Redesigning a minibinder against a Clostridium DjlA-type domain

The surface this binder covers is a mostly helical face of a co-chaperone DjlA N-terminal domain-containing protein from Clostridium. It mixes acidic, basic and hydrophobic side chains, and the binder is a three-helix miniprotein of 63 residues. All structures and binding outcomes here are predictions from computer models of the interface, not measurements.

Target sequence: MFLNELNIIESKAFVNLVRELANLDEIFAKEEEKLIEEYIDELTLRDQDIEKQSLEEIKDVFNSSTDRIKKIVFFELIGLALVDGEFEHKEEVFLKELAHDFNISFSRMLAFVDFFRNIKSVYDFTVVDYESKIKLIKEYAERLVS

Starting binder: MSRRFRFYAKIGARLALESFKREGKNEPLLSDEVIKLIVKFLKVFFSNYSEEELIKYIKEVFQ

In silico complex, binder last:
Amino acid sequence: MFLNELNIIESKAFVNLVRELANLDEIFAKEEEKLIEEYIDELTLRDQDIEKQSLEEIKDVFNSSTDRIKKIVFFELIGLALVDGEFEHKEEVFLKELAHDFNISFSRMLAFVDFFRNIKSVYDFTVVDYESKIKLIKEYAERLVS
Amino acid sequence: MSRRFRFYAKIGARLALESFKREGKNEPLLSDEVIKLIVKFLKVFFSNYSEEELIKYIKEVFQ
């Protein structure tokens, strides 16, 4: 959705951050290589070497990023953690700590969670056409990362 | 395809099939018409993927 706004340094750090999250979830740990390959394709990193980074090195990269980039990164991780439903305890702890480091309020974290739950559930039947649904989803996500 | 992609693809498929049902149509999931709508939804989340790549991946998920 917004991952094309990341520069190459931020994109590499994001891939390493996905590895950190994936290793907390037993199911994602089994699919880590497939998930990472898909992000590499999406981020246009196919011709890049992606050095493994510590969590501290990852945080140092994003300390230089805008608030919008931090929100985009966090938005993506919340979506990833909710793919199978609710957060596992280790994922929740990790994401709360990351939100703190990114200056993302708990109320904003909950708003990201609500976004992914709303698109997963039975959606607003007052929207008449498909194009309007797509537009509303995009506008909602845009407001969250603004 | 990962669980992440499957998550969005299944949502897109449901929304597309519901859209055709509201028009009185029971389109098959892998019809060109339904796949076109799923692609439009998936472009929201996978903006750097080409339409051709998304079509390929949709078929992989649902076949």

Each candidate makes replacements in the working design, the best binder so far, and is compared with it. The replacements come in groups, so an outcome belongs to the whole group, and the chemical reasons offered are inferences.

Problem: Suppose the binder carries Ile11Met and Phe45Tyr. Does it become a poorer binder?

Solution: Yes, a poorer one in the prediction. Phe45, in the second helix, nestles against the target's Met1, Phe115, Ile119 and Ile137 and makes a backbone hydrogen bond with Met1. Tyr45 keeps only the packing against Met1, perhaps because its hydroxyl suits that oily pocket poorly. In the first helix, Met11 holds target Ile119 but lets go of Lys120. The starting binder remains the working design.

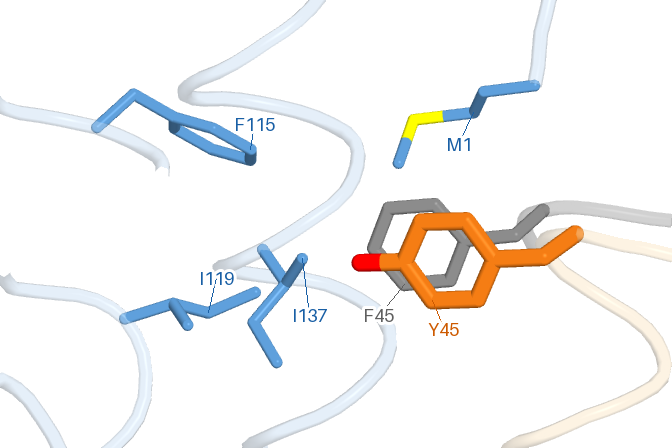
Phe45Tyr beside target Met1, Phe115, Ile119 and Ile137, with the old side chain gray, the new one orange and the target's residues blue. Throughout, dashed lines are the polar contacts of just the one model drawn; the text follows the consensus of the predictions, so the two can differ.

Problem: Do Tyr8Ile, Ile11Leu and Leu37Val favour or disfavour binding?

Solution: They are predicted to disfavour it strongly. Tyr8 grazes target Phe116 and Ile119, while Ile8 finds no lasting partner. Leu11 only brushes target Ile119 and Tyr123, and Val37 still meets target Tyr130 but loses a backbone hydrogen bond to it. The binder's Leu15 gains hydrophobic contacts, apparently too little compensation, and the candidate is dropped.

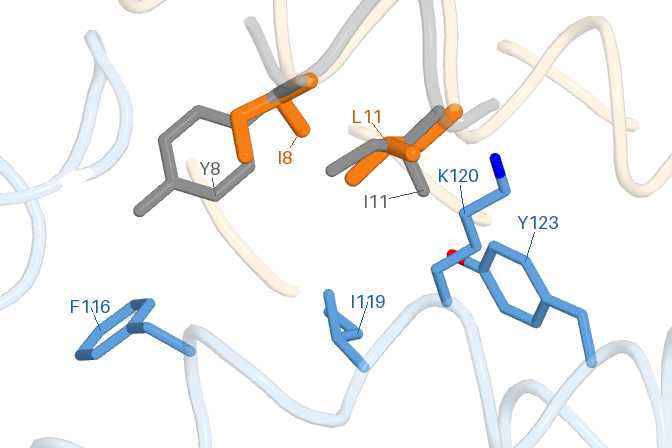
Ile11Leu and Tyr8Ile near target Phe116, Ile119, Lys120 and Tyr123.

Problem: Is Arg4Glu with Phe5Met a neutral change for binding?

Solution: No, it is computed to be very detrimental. Arg4, early in the first helix, lies along target Leu35, Tyr39 and Leu80, hydrogen-bonds to Tyr39 and forms salt bridges with Glu42 and Glu76. Phe5 merely skims target Glu38. The candidate cannot be placed reliably on the target, plausibly because Glu4 brings negative charge to an acidic site. Neither replacement stays.

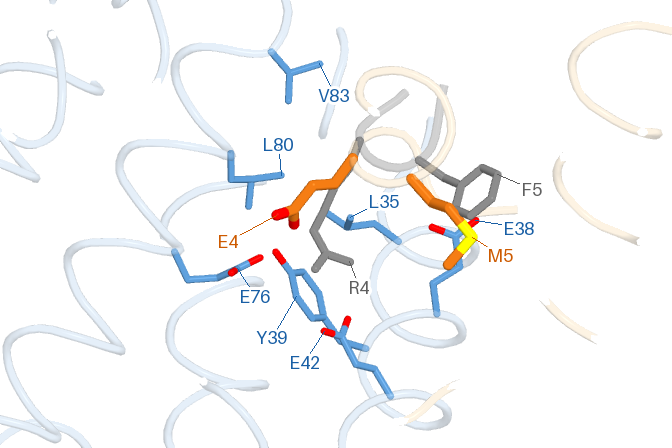
Arg4Glu and Phe5Met laid onto the earlier design's pose, near target Leu35, Glu38, Tyr39, Glu42 and Glu76.

Problem: Will Arg3Tyr and Arg4Gln let the binder engage the target more strongly?

Solution: No, far less strongly by prediction, and no trustworthy binding arrangement emerges. Arg3 normally rests against target Ile27 and forms salt bridges with Glu31 and Asp84. Tyrosine and glutamine can make hydrogen bonds, but neither supplies the positive charge that this acidic patch seems to call for. Both arginines are retained.

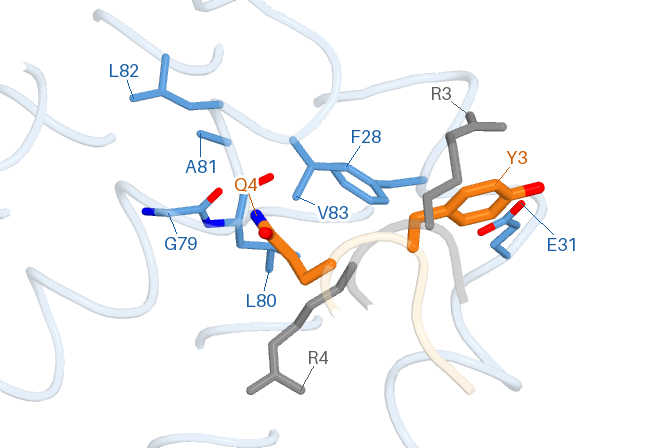
Arg4Gln and Arg3Tyr laid onto the earlier design's pose, near target Phe28, Glu31, Leu80 and Val83.

Problem: Is the Ser19Thr, Asn48Asp candidate a weaker or stronger partner?

Solution: Weaker, the models suggest. Thr19 touches target Tyr130 just as serine does. Asn48, in the loop after the second helix, leans on target Glu42 and hydrogen-bonds to its backbone, whereas Asp48 hardly reaches it. Aspartate lacks the amide hydrogen-bond donor and may also be repelled by the glutamate. The pair is set aside.

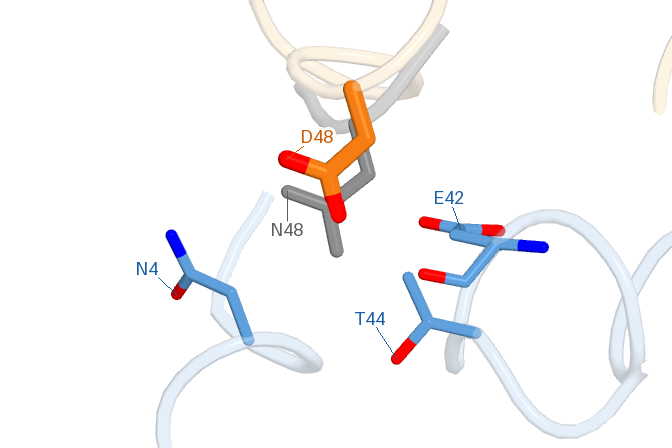
Asn48Asp near target Asn4, Glu42 and Thr44.

Problem: Do Tyr8Leu and Ile11Met undermine what the working design does well?

Solution: Yes, severely in the prediction. Both positions face the area around target Ile119, Tyr8 loosely and Ile11 closely. The new side chains are hydrophobic too, so shape may matter here, but the modelled placement is too uncertain to show what changes. The working design stands.

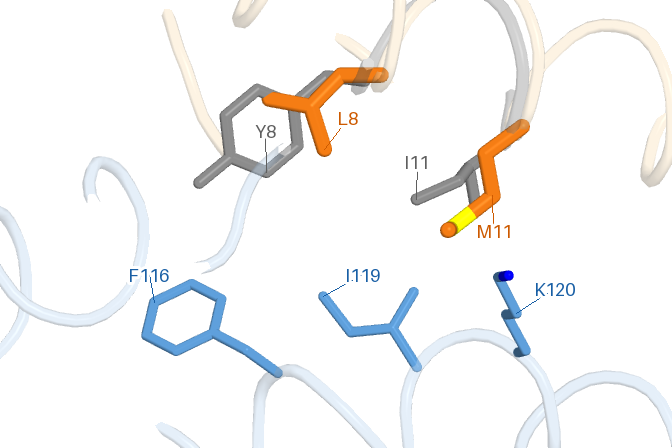
Ile11Met and Tyr8Leu with target Phe116, Ile119 and Lys120.

Problem: Suppose Ser19Glu and Leu54Phe are present. Is this a poorer binder?

Solution: No, it is expected to be about as good as before. Glu19 keeps the contact with target Tyr130, and position 54, in the third helix, makes no consistent target contact with either side chain. Elsewhere, the binder's Tyr8 settles against target Ile119 while Arg3 leaves Ile27. With no clear gain, neither replacement is adopted.

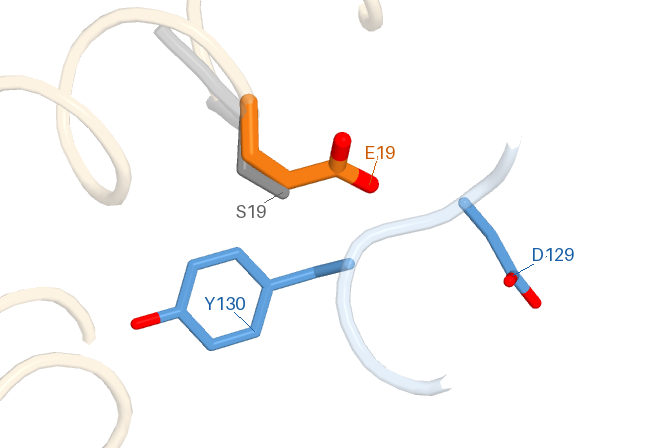
Ser19Glu beside target Asp129 and Tyr130.

Problem: Does the combination of Ser2Lys, Ile38Leu and Val44Ile favour or disfavour binding?

Solution: It heavily disfavours predicted binding, leaving no dependable model of the complex. Ser2, just before the first helix, touches target Leu35 and hydrogen-bonds to Glu38. In the second helix, Val44 sits against target Met1 and Lys138, and Ile38 only grazes Tyr130. Larger side chains at 2 and 44 might crowd their sites, though the cause is unresolved. None is kept.

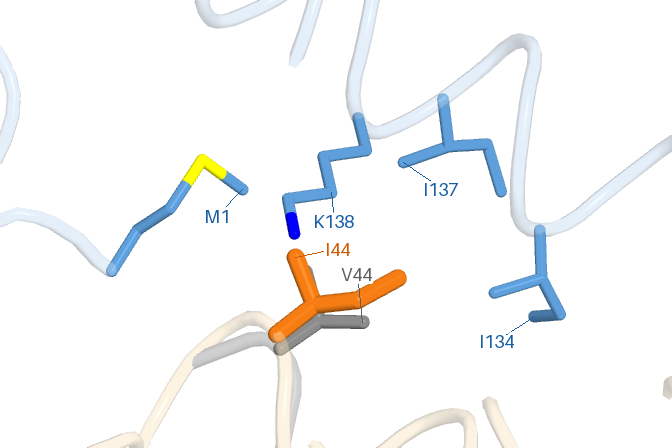
Val44Ile with target Met1, Ile134, Ile137 and Lys138.

Problem: Are Ser2Ile, Arg22Trp and Phe41Val neutral as far as binding goes?

Solution: No, they are modelled as highly detrimental, and the binder's position becomes uncertain. Removing Arg22 should relieve repulsion from nearby target Lys133. However, Ile2 has no hydroxyl to offer target Glu38, and Val41 is probably too small to cover target Ile134 and Ile137 as Phe41 does. The candidate is discarded.

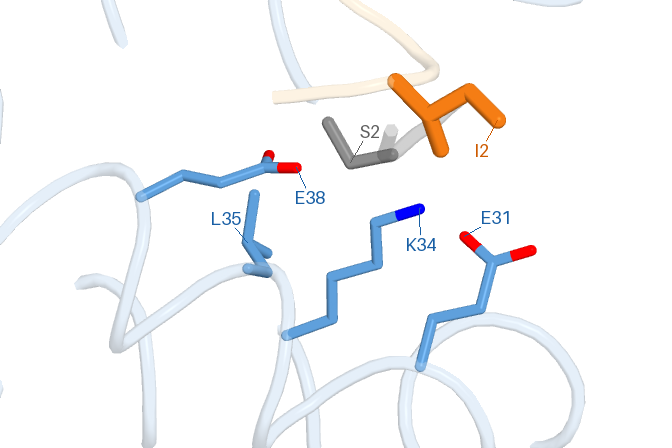
Ser2Ile with target Glu31, Lys34, Leu35 and Glu38.

Problem: Will Phe45Trp and Ser47Gln let the binder engage the target more strongly?

Solution: Yes, more strongly according to the prediction. Trp45 keeps packing against target Met1, Phe115 and Ile119 and reaches Phe75 and Phe116, giving up Ile137 and the backbone hydrogen bond to Met1. Its broad, largely nonpolar ring seems to fill this aromatic pocket well, where tyrosine pulls away. Gln47, in the loop, touches the target only lightly, like the serine it replaces. Both enter the working design.

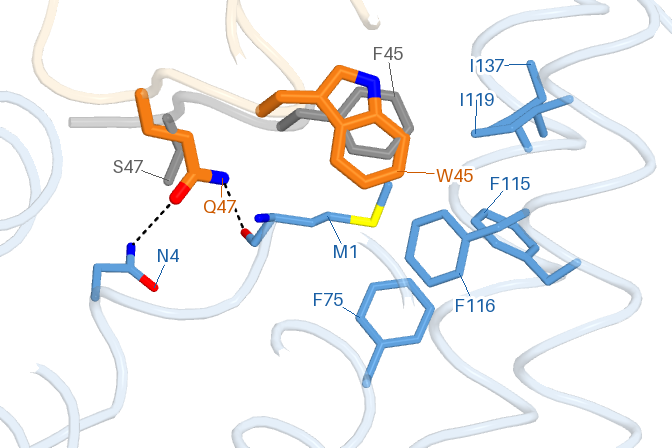
Phe45Trp and Ser47Gln near target Met1, Asn4, Phe75, Phe115, Phe116 and Ile119.

Problem: Is the Arg4Gly, Tyr8Asn candidate a weaker or stronger partner?

Solution: Much weaker, it appears from the models, which cannot settle on how it binds. Glycine removes all of Arg4's side-chain interactions with the acidic patch and may loosen the helix. Asn8 puts a small polar group near the target's hydrophobic Phe116 and Ile119. The working design is unchanged.

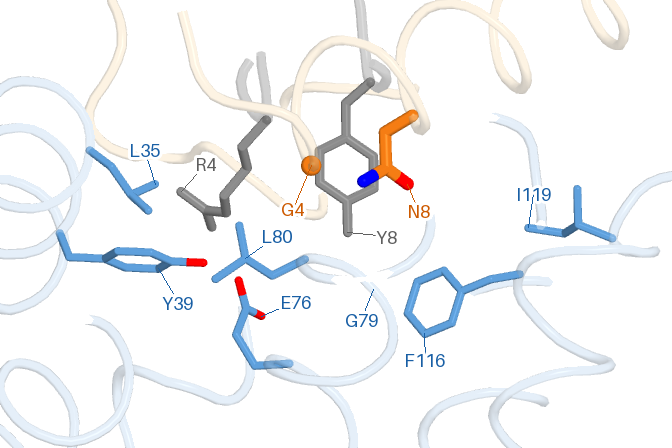
Arg4Gly and Tyr8Asn with target Leu35, Tyr39, Glu76, Phe116 and Ile119.

Problem: Do Ser2Thr and Tyr57Arg undermine what the working design does well?

Solution: No, they are predicted to build on it. Thr2 preserves the side-chain hydrogen bond to target Glu38, though not the backbone one, and now nestles against Lys34 and Glu38 as well as Leu35. Threonine offers a hydroxyl and a little extra bulk, which seems to suit the spot. In the third helix, Tyr57 has no regular partner, but Arg57 forms a salt bridge with target Glu38. Both are carried forward.

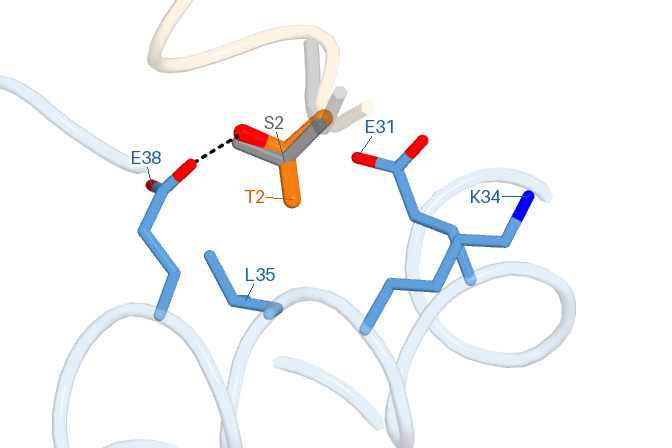
Ser2Thr beside target Glu31, Lys34, Leu35 and Glu38.

Problem: Suppose the binder has Ile11Val and Ser19Asp. Does it bind more poorly?

Solution: Yes, more poorly in the prediction. Asp19 adds a salt bridge with target Lys133 and a hydrogen bond to the backbone of Tyr130. The shorter Val11 keeps target Ile119 but loses Lys120. That lost packing may outweigh the polar gains, although the contacts do not settle the matter. The pair is not retained.

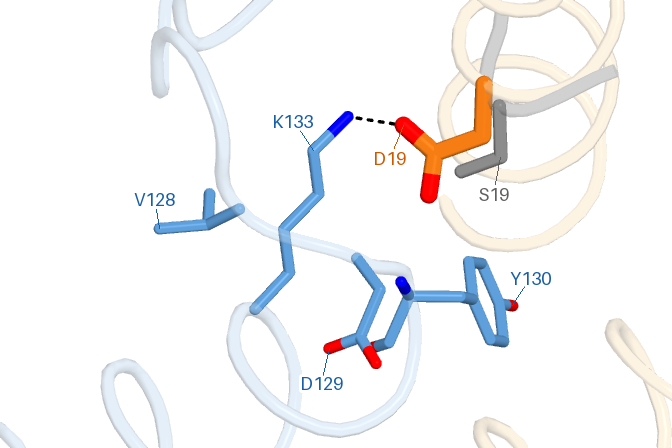
Ser19Asp near target Val128, Asp129, Tyr130 and Lys133.

Problem: Do Arg4Ile and Lys40Arg favour or disfavour binding?

Solution: They disfavour computed binding by a wide margin. Arg40 preserves the lysine's salt bridge with target Glu131, though not its packing. Ile4 shifts to target Gly79 and Val83, abandoning the hydrogen bond to Tyr39 and the salt bridges with Glu38, Glu42 and Glu76. The binder's Arg3 also loosens its hold on target Glu31. Hydrophobic contact looks like a poor substitute for charge here, and the candidate is dropped.

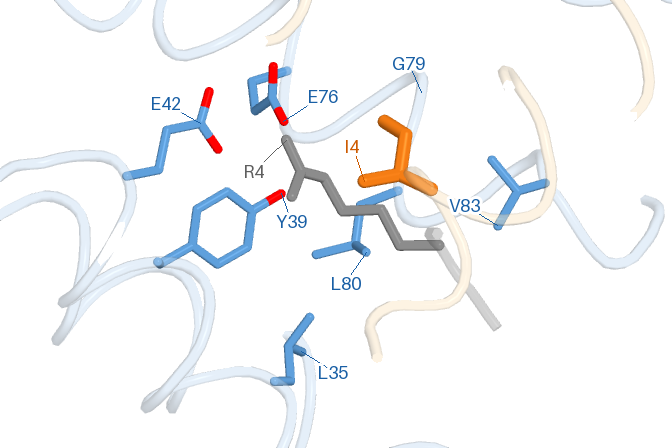
Arg4Ile among target Tyr39, Glu42, Glu76, Gly79 and Val83.

Problem: Is Ser19Leu with Leu37Ile a neutral change?

Solution: No, it is predicted to be detrimental. Both new side chains still touch target Tyr130, but Ile37 loses the backbone hydrogen bond to it, as Val37 does. Branching next to the backbone may alter how that ring is seated. The binder's Ala16 also loses Tyr130, and Arg22 trades a salt bridge with target Asp124 for a hydrogen bond to the Phe125 backbone. Neither replacement is kept.

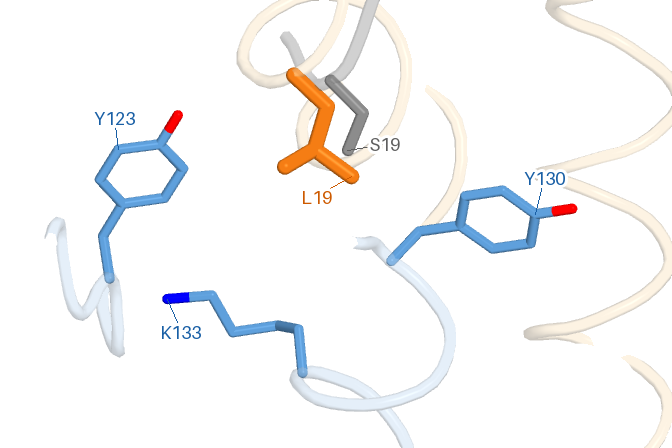
Ser19Leu near target Tyr123, Tyr130 and Lys133.

Problem: Will Arg14Glu, Leu15Met and Asn48Val let the binder engage the target more strongly?

Solution: Yes, the modelled engagement is stronger. Arg14, midway along the first helix, hydrogen-bonds to the backbone of target Lys120 but shares its charge. Glu14 forms a salt bridge with that lysine instead, and the binder's Glu18 gains one too. Leu15 meets only target Tyr130, while flexible Met15 also reaches Lys120, Tyr123, Lys133 and Ile137. Val48 gives up a hydrogen bond and lies against target Asp41 and Glu42. Better charge matching and fuller packing probably outweigh losses such as Ile11's contact with target Lys120. All three join the working design.

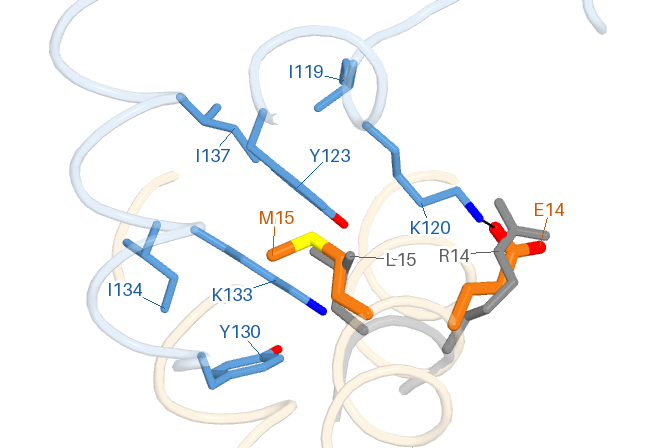
Leu15Met and Arg14Glu near target Lys120, Tyr123, Tyr130, Lys133 and Ile137.

Problem: Is the Phe7Ile, Ala16Gly candidate a weaker or stronger partner?

Solution: Far weaker, going by the prediction. Phe7 spans target Val83, Phe116 and Ile119, whereas Ile7 makes only glancing contacts. Gly16 lacks the methyl group that rests against target Tyr130. The binder's Arg3 also loses its salt bridge with target Asp84, and Arg4 its hydrogen bond to Tyr39, suggesting that the first helix is seated differently. The working design stays.

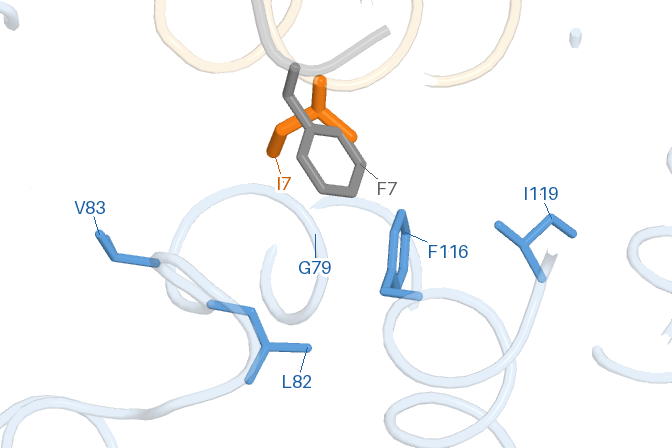
Phe7Ile near target Gly79, Leu82, Val83, Phe116 and Ile119.

Problem: Do Thr2Met and Gln47Arg undermine what the working design does well?

Solution: Yes, they are expected to undermine it. Met2 still touches target Glu38 but loses the hydrogen bond, along with Lys34 and Leu35, again suggesting that a small hydroxyl side chain fits best. Gln47 by now hydrogen-bonds to the backbone of target Met1, while Arg47 bonds to Glu42 through its own backbone instead. The binder's Arg4 also slips off target Leu35 and Leu80. Both replacements are left out.

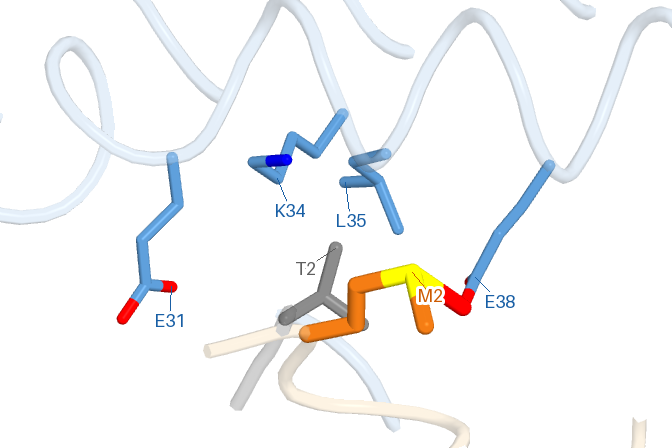
Thr2Met beside target Glu31, Lys34, Leu35 and Glu38.

Problem: Suppose Glu18Gln and Leu37Ile are present. Does this make a poorer binder?

Solution: Yes, a poorer one as modelled. Glu18 forms salt bridges with target Lys120 and Lys133 and a hydrogen bond with Tyr123. Gln18, similar in size but uncharged, holds none of these, which suggests that the charge matters. Ile37 again loses its backbone hydrogen bond to target Tyr130, and so does the binder's Gly12. The candidate is set aside.

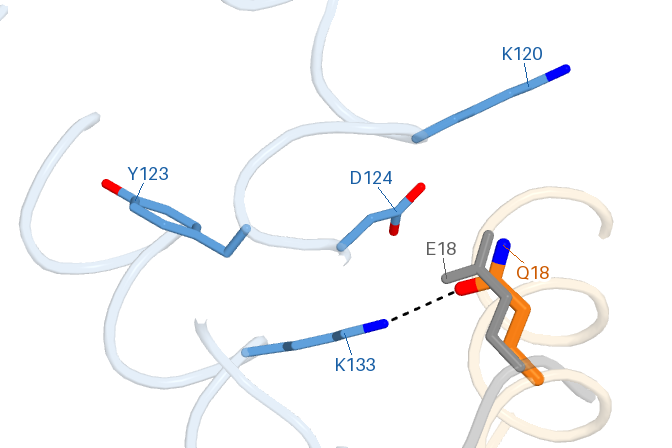
Glu18Gln near target Lys120, Tyr123, Asp124 and Lys133.

The best design overall carries Ser2Thr, Arg14Glu, Leu15Met, Phe45Trp, Ser47Gln, Asn48Val and Tyr57Arg. It is predicted to bind far better than the starting binder, and its interface is modelled with confidence.

Final binder: MTRRFRFYAKIGAEMALESFKREGKNEPLLSDEVIKLIVKFLKVWFQVYSEEELIKRIKEVFQ

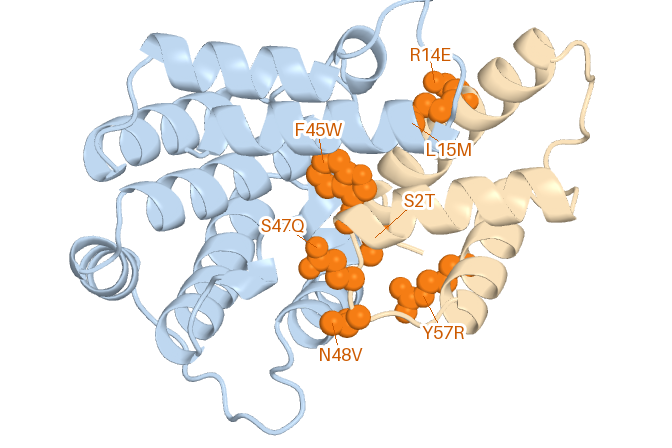
The whole final complex, with the target pale blue, the binder pale orange and side chains that differ from the start as orange spheres.

The predictions favour a binder that matches the target's charges region by region. The acidic patch of target Glu31, Glu38, Glu76 and Asp84 is served by the binder's Arg3, Arg4 and Arg57, with a small hydroxyl side chain such as threonine at position 2. Target Lys120 and Lys133 call for the opposite charge, supplied by the binder's Glu14 and Glu18, while its Lys40 pairs with target Glu131.

Between these regions, the models favour well-fitted hydrophobic side chains. The binder's Phe7 and Ile11 cover the area around target Ile119, and Trp45 fills the pocket of target Met1, Phe75, Phe115 and Phe116. Its Met15, Ala16, Leu37 and Phe41 gather around target Tyr130.

The changes to avoid, all judged in combination with others, are removing Arg4, shrinking the aromatics at binder positions 7, 8 or 41, replacing Ile11 and neutralising Glu18. The predictions also count against bulky side chains without a hydroxyl at 2, valine or isoleucine at 37, tyrosine at 45 and aspartate at 48.